Changing a nanobody against a bacterial HEPN domain-containing protein

Target sequence: MSRDVLGDHVAAWMQRAAADLAAAEHDLRAEPPLLADVVFHCQQSAEKALKALLTAQGVPFGKTHVIGELAAKLTERDSGFEPLLREAARLTVYAWRYRYPGDFVEPPHDEAVEALEVAQTLFDAVRERLARRR

Starting nanobody, numbered sequentially along the chain: QVQLVESGGGLVQAGGTLKLSCAASGSSARIYRMAWYRQAPGKQRELVASIGSAGITRYADSVKGRFTISKDNAENTLYLRMNSLKPEDTAVYYCKALALGDGNTYEYWGQGTQVTVSS

Structure prediction before any mutation:
């Protein structure tokens, strides 16, 4: 795969991650706020951002929603943002927690705001790393 | 580079109140989380309270309802108001900042300030 084609694939992952952040921000502003959707999109954004970075590094990954699995692969190669990866790994639960009948009703508002803060900070870190040479 | 300088420690009687401050200076790096940690003699350093850039706070169970973390973004200063102090709160209290720069996370620590709570 040429570097131009690989770079397009990375950009596609990042565009999808950005769309999830935009959706989370929109859902937080809804009346009433759609807090379950907020935290779901935060998990989705984090997952896609880490997949973008792994793709850029040529590191294979499976179909997974587990942020910790993706984070572990990145930490093996580079520990430069491991504390943030550890925080992001806590978003994994939102892939399923508030999505099905019989689950918890909705997260607390503060929990959704914090999830968005973590997801946005992770997205920024990944974008900055992708902008570095190599 | 972020420099963190704590102040406000001292000797206080059980049941008393102290307010710790942590002035942050320098740096082109973006601070996204600040926290207070403490370390009693012979123990590992432990989280007391943290605050994120959106203002969401978290507390150790042992201090909930007694301690309040806050941040003055204009002054770039982190605070810890400690009420109803107990002898087990005796420790060196450290300010910590997590920052993002060029895709890396950086941890910054202050020098610590001693809090001693007498019976």
């Amino acid at each position: 795969m040429s570097r131009d084609v690989l770079g397009d694939h990375v950009a596609a992952w990042m565009q999808r991650a950005a769309a999830d952040l935009a959706a989370a921000e929109h859902d937080l502003r809804a009346e009433p706020p759609l807090l379950a959707d907020v935290v779901f999109h935060c998990q989705q954004s984090a997952e896609k951002a880490l997949k973008a970075l792994l793709t850029a590094q040529g590191v294979p990954f499976g179909k997974t929603h587990v942020i910790g699995e993706l984070a572990a692969k990145l930490t093996e190669r580079d520990s430069g943002f491991e504390p943030l990866l550890r925080e992001a790994a806590r978003l994994t639960v939102y892939a399923w927690r508030y999505r099905y009948p019989g689950d918890f009703v909705e997260p607390p508002h503060d929990e959704a705001v914090e999830a968005l803060e973590v997801a946005q900070t992770l997205f920024d870190a990944v974008r900055e790393r992708l902008a570095r040479r190599r | 580079q972020v420099q963190l300088v704590e102040s406000g420690g001292g000797l206080v009687q059980a049941g008393g109140t102290l307010k710790l401050s942590c002035a942050a200076s320098g740096s082109s790096a973006r601070i996204y989380r600040m926290a207070w940690y403490r370390q009693a003699p012979g123990k590992q350093r432990e989280l007391v309270a943290s605050i994120g850039s959106a203002g969401i706070t978290r507390y150790a169970d042992s201090v909930k309802g007694r301690f309040t973390i806050s941040k003055d973004n204009a002054e770039n200063t982190l605070y810890l108001r400690m009420n109803s102090l107990k002898p087990e709160d005796t420790a060196v209290y450290y300010c910590k900042a997590l920052a993002l720069g060029d895709g890396n996370t950086y941890e910054y620590w202050g020098q610590g300030t001693q809090v001693t709570v007498s019976s």

All structures and binding changes here are computed predictions, not laboratory measurements.

1. Q: In the starting nanobody, our first parent sequence, CDR2's Ile56 packs against target Asp110 and Val113, while CDR3's Thr105 meets target Gly80, Phe81 and Leu84. How do p.Ile56His and p.Thr105Leu affect the predicted favourability of binding? A: It drops sharply, and no reliable complex emerges. Histidine may suit Val113 less well, or leucine may crowd its neighbours.

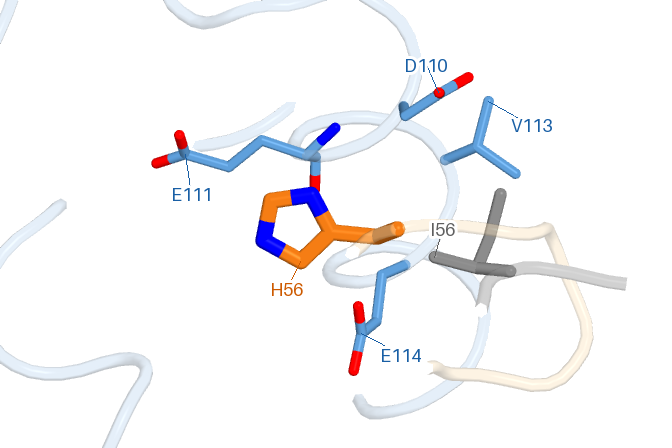
The p.Ile56His change near target Asp110 and Val113, with the old side chain gray, the new one orange and target residues blue. In every panel, a dashed line is a polar contact in that particular model; the description keeps to bonds found in a majority of the models.

2. Q: The backbones of binder Ala54, Asp102 and Gly103 hydrogen-bond to target Glu117, Glu128/Arg132 and Glu128/Arg129 respectively; binder Leu98 grazes target Glu87. Is binding lost with p.Ala54Val, p.Leu98Arg, p.Asp102Ser and p.Gly103Asp? A: Yes, predicted binding declines steeply, with no dependable pose. Replacing flexible glycine could distort the CDR3 loop.

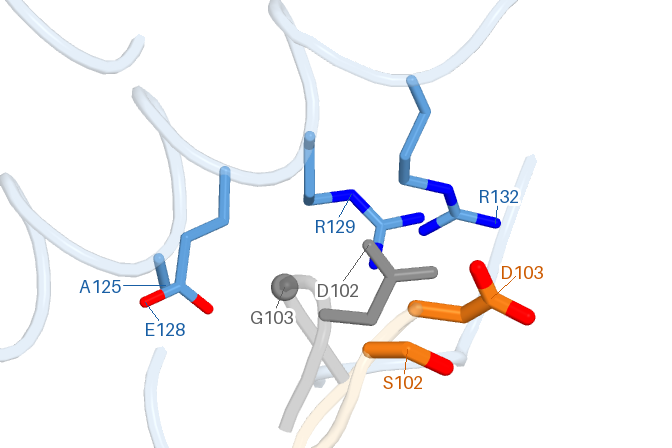
The p.Gly103Asp and p.Asp102Ser changes, overlaid on the parent's pose near target Glu128, Arg129 and Arg132.

3. Q: Binder Ile56 rests on target Asp110 and Val113, and binder Gly103 bonds to target Glu128 and Arg129. What do p.Ile56Met and p.Gly103Ala do to the modelled bound state? A: It is strongly destabilised, leaving the placement uncertain. Methionine lacks isoleucine's rigid branching, and even alanine can restrict a turn.

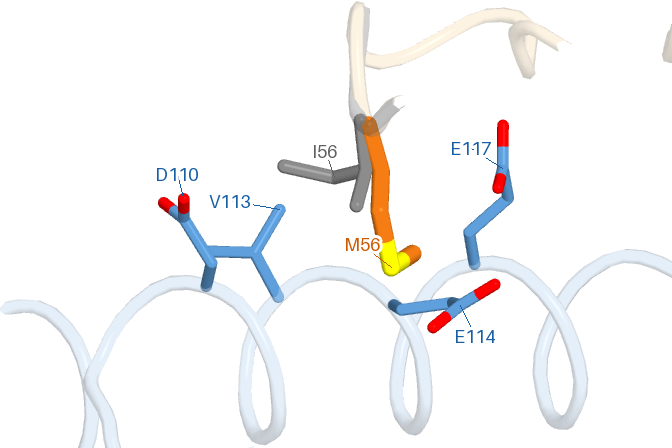
The p.Ile56Met change, overlaid on the parent's pose near target Asp110 and Val113.

4. Q: In CDR1, Tyr32 touches target Thr121, and Arg33 forms salt bridges with target Glu87, Glu114 and Glu117. Binder Ala54 bonds to that Glu117, and binder Leu100 contacts target Asp124 and Ala125. Might p.Tyr32Phe, p.Arg33His, p.Ala54Asp and p.Leu100Tyr weaken binding? A: Yes, much poorer binding is expected, without a convincing pose. Removing positive charge and adding negative charge probably suits this acidic patch badly.

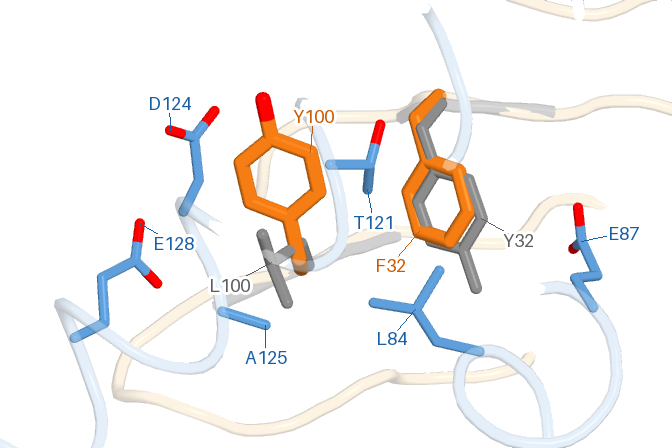
The p.Leu100Tyr and p.Tyr32Phe changes, overlaid on the parent's pose near target Thr121, Asp124 and Ala125.

5. Q: Binder Ser53 hydrogen-bonds to target Glu117, while binder Ile56, Leu100 and Gly103 meet target Val113, Ala125 and Glu128 respectively. Does a variant with p.Ser53Gly, p.Ile56Val, p.Leu100Gln and p.Gly103Ala outperform the parent sequence? A: No, it is predicted to underperform badly and has no settled placement. Losing serine's hydroxyl, leucine's greasy surface or glycine's flexibility could each matter.

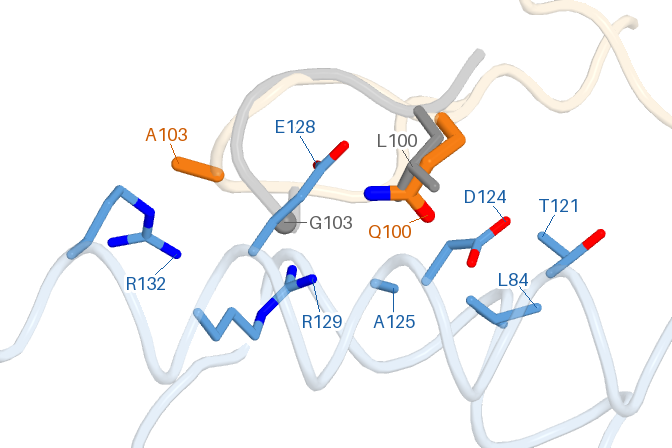
The p.Gly103Ala and p.Leu100Gln changes near target Asp124, Ala125, Glu128 and Arg129.

6. Q: Binder Tyr32 lies against target Thr121, and binder Arg33 pairs with the target's glutamates. Any binding penalty from p.Tyr32Asn and p.Arg33Tyr? A: Yes, a heavy predicted penalty, with no trustworthy complex. Asparagine offers little packing surface, and tyrosine cannot form salt bridges, so both are plausible causes.

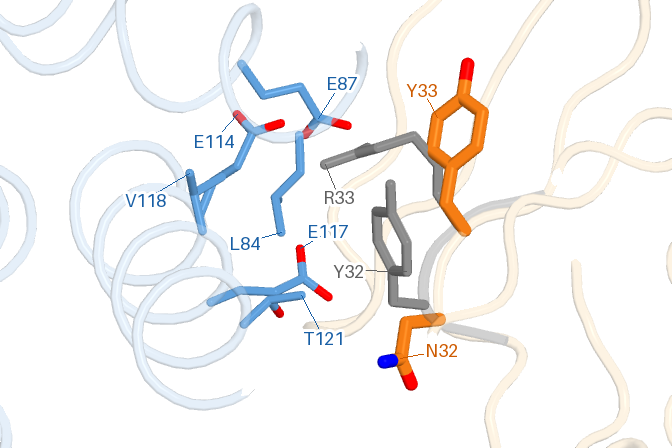
The p.Arg33Tyr and p.Tyr32Asn changes, overlaid on the parent's pose near target Glu87, Glu114, Glu117 and Thr121.

7. Q: Binder Tyr32, Ile56, Leu100 and Thr105 pack against target Thr121, Asp110/Val113, Asp124/Ala125 and Phe81/Leu84 respectively. How do p.Tyr32Phe, p.Ile56Val, p.Leu100Ile and p.Thr105Ser affect the predicted favourability of binding? A: It goes up, and this variant becomes the parent sequence. Phe32 keeps target Thr121, Val56 adds target Glu114, and Ile100 shifts onto target Leu84 and Thr121. Ser105 hydrogen-bonds to the target backbone at Gly80, Phe81 and Leu84. Binder Leu98 and Glu107 gain packing on target Glu87 and Pro83, although binder Arg30 loses its salt bridge to target Asp124. These conservative swaps may seat the loops more snugly, but none can take individual credit.

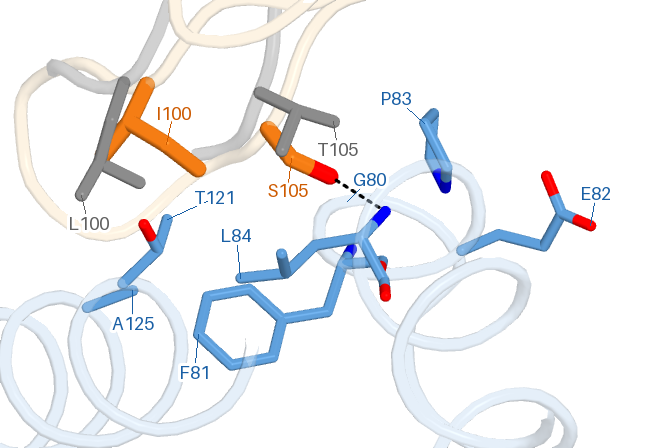
The p.Thr105Ser and p.Leu100Ile changes near target Gly80, Phe81, Leu84 and Thr121.

8. Q: Binder Phe32 and Ile100 share target Thr121, binder Arg33 engages the target's glutamates, and binder Gly52 brushes target Glu117. Is binding lost with p.Phe32Gly, p.Arg33Ser, p.Gly52Val and p.Ile100Phe? A: Yes, predicted binding falls far, and the pose becomes unreliable. CDR1 gives up both ring and charge, while the added bulk elsewhere may not fit.

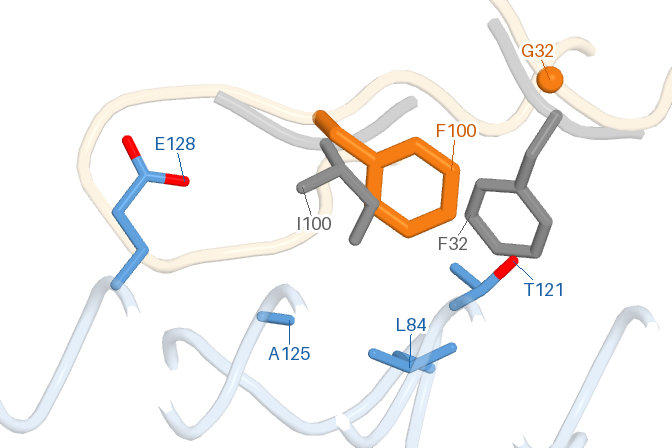
The p.Ile100Phe and p.Phe32Gly changes, overlaid on the parent's pose near target Leu84 and Thr121.

9. Q: Binder Arg33 pairs with target Glu87, Glu114 and Glu117, and binder Ser105 bonds to target Gly80, Phe81 and Leu84. How would you characterise the impact of p.Arg33Lys and p.Ser105Asn? A: The modelled bound state is stabilised, making this the new parent sequence. Lys33 retains only the bridge to target Glu87 and sits near like-charged target Arg90, while Asn105 makes no lasting contact. Those losses do not explain the gain. However, binder Tyr106 picks up target Gly80 and Phe81, and binder Asn104 bonds to target Arg132, so a rearranged CDR3 may compensate.

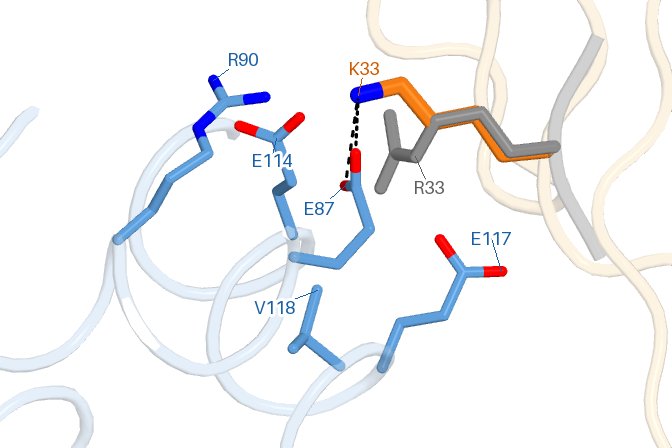
The p.Arg33Lys change near target Glu87, Arg90, Glu114 and Glu117.

10. Q: Binder Ser53 bonds to target Glu117, binder Lys96 lies near target Arg86, and binder Gly101 skims target Glu128. Binder Tyr106 covers target Gly80, Phe81, Leu84 and Arg129. Might p.Ser53Asn, p.Lys96Arg, p.Gly101Ser and p.Tyr106Arg weaken binding? A: Yes, far poorer binding is expected, with no clear pose. Trading tyrosine's ring for a positive charge beside target Arg129 is a likely contributor.

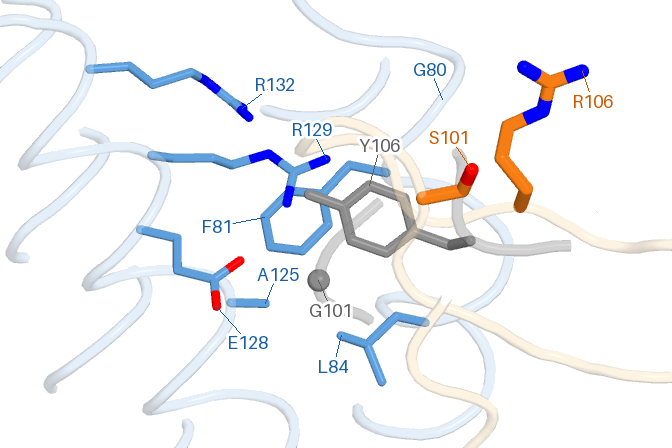
The p.Tyr106Arg and p.Gly101Ser changes near target Phe81, Leu84, Glu128 and Arg129.

11. Q: Binder Gly101 lightly touches target Glu128, and binder Asn104 hydrogen-bonds to target Arg132. Does a variant with p.Gly101Arg and p.Asn104Lys outperform the parent sequence? A: No, it is predicted to fall well short and lacks a credible placement. Target Arg129 and Arg132 may repel the added positive charges.

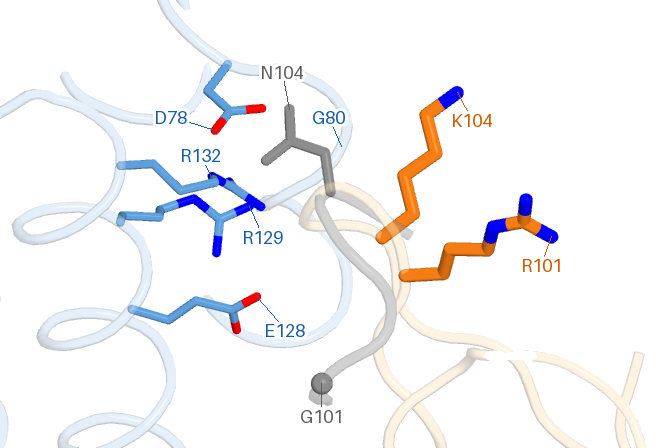
The p.Asn104Lys and p.Gly101Arg changes near target Glu128, Arg129 and Arg132.

12. Q: Binder Phe32 packs against target Leu84 and Thr121; binder Glu107 touches target Pro83 and pairs with target Arg86. Any binding penalty from p.Phe32Tyr and p.Glu107Pro? A: Yes, a large one is predicted, and the pose is doubtful. The starting design accommodated Tyr32, so suspicion leans towards proline, which removes a salt bridge and constrains the backbone.

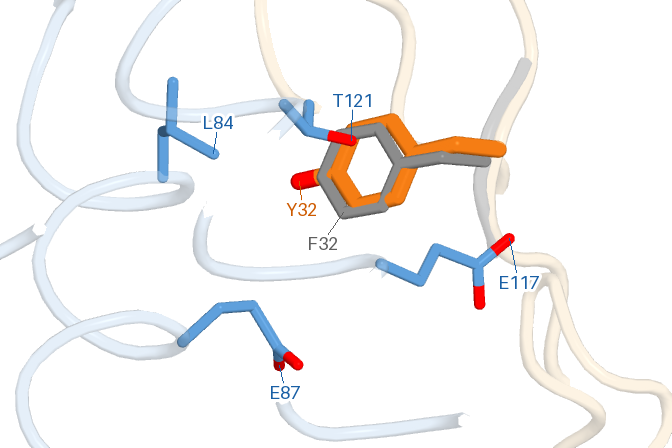
The p.Phe32Tyr change, overlaid on the parent's pose near target Leu84 and Thr121.

13. Q: Binder Arg30 again pairs with target Asp124, while binder Phe32, Ser53 and Asn104 contact target Leu84/Thr121, Glu117 and Arg132 respectively. How do p.Arg30Glu, p.Phe32Ser, p.Ser53Arg and p.Asn104Gln affect the predicted favourability of binding? A: It plunges, leaving no reliable complex. Glu30 could repel target Asp124, Ser32 forfeits aromatic packing, and Arg53 may be too bulky.

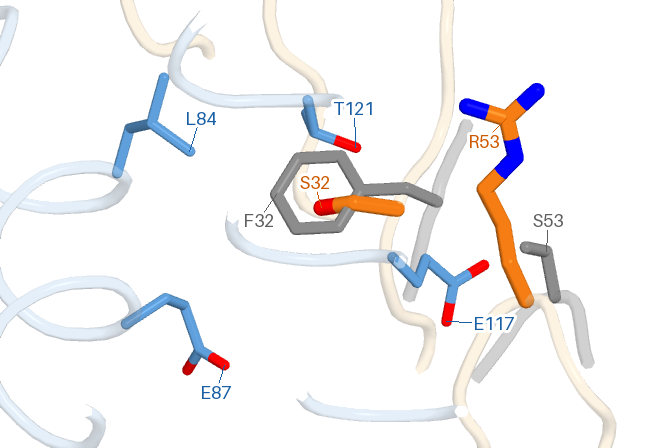
The p.Ser53Arg and p.Phe32Ser changes, overlaid on the parent's pose near target Leu84, Glu117 and Thr121.

14. Q: Binder Lys33 and Arg58 form salt bridges with target Glu87 and Glu114, while binder Ser53 and Val56 meet target Glu117 and Asp110. Is binding lost with p.Lys33His, p.Ser53Gly, p.Val56Ala and p.Arg58Lys? A: Yes, predicted binding declines greatly, with no firm placement. Mostly neutral histidine and smaller CDR2 side chains probably loosen the hold on the acidic patch.

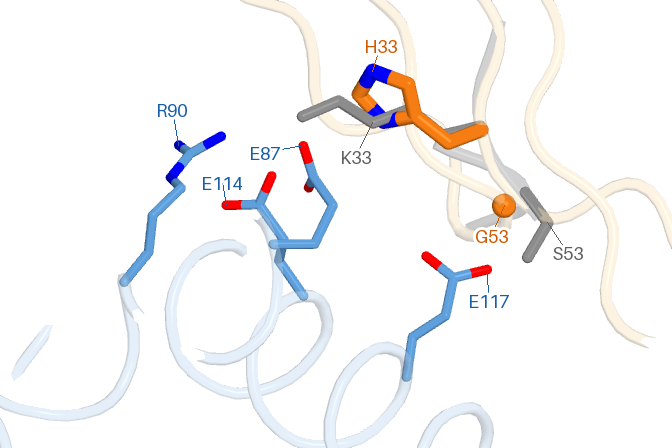
The p.Lys33His and p.Ser53Gly changes, overlaid on the parent's pose near target Glu87 and Glu117.

15. Q: Binder Leu98 packs against target Glu87, and binder Ile100 against target Thr121. What do p.Leu98Ile and p.Ile100Val do to the modelled bound state? A: It is markedly destabilised, though both new residues keep those partners. Binder Phe32 gains target Glu117 and Val118, while binder Tyr106 loses target Leu84. Such modest shifts do not readily explain so large a drop.

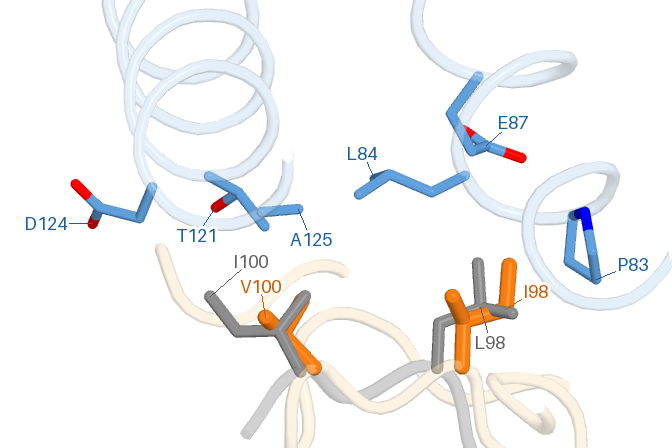
The p.Ile100Val and p.Leu98Ile changes near target Leu84, Glu87 and Thr121.

The best design comes from trial 9 and carries p.Tyr32Phe, p.Arg33Lys, p.Ile56Val, p.Leu100Ile and p.Thr105Asn. It is predicted to bind far better than the start, with moderate confidence in its interface.

Final sequence: QVQLVESGGGLVQAGGTLKLSCAASGSSARIFKMAWYRQAPGKQRELVASIGSAGVTRYADSVKGRFTISKDNAENTLYLRMNSLKPEDTAVYYCKALAIGDGNNYEYWGQGTQVTVSS

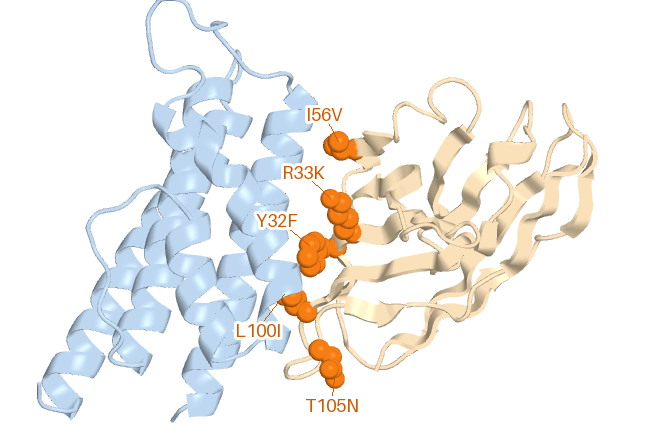
The whole final complex, with the target pale blue, the binder pale orange and side chains that differ from the start as orange spheres.

So what does this target want? Across its acidic face, the predictions favour positive binder residues at 30, 33 and 58, opposite target Asp124, Glu87 and Glu114, plus a small hydrogen-bonding serine at 53 for target Glu117. Around target Phe81, Leu84 and Thr121, they favour aromatic binder residues at 32 and 106 and isoleucine at 100. Binder Leu98 and Val56 add aliphatic packing, while binder Asn104 and Glu107 complement target Arg132 and Arg86.

The predictions discourage losing the charge at binder position 33 or the ring at 32, replacing binder Ser53, Gly101 or Gly103, and bringing positive charge towards target Arg129 and Arg132. Every trial combines several changes, so these preferences remain inferences.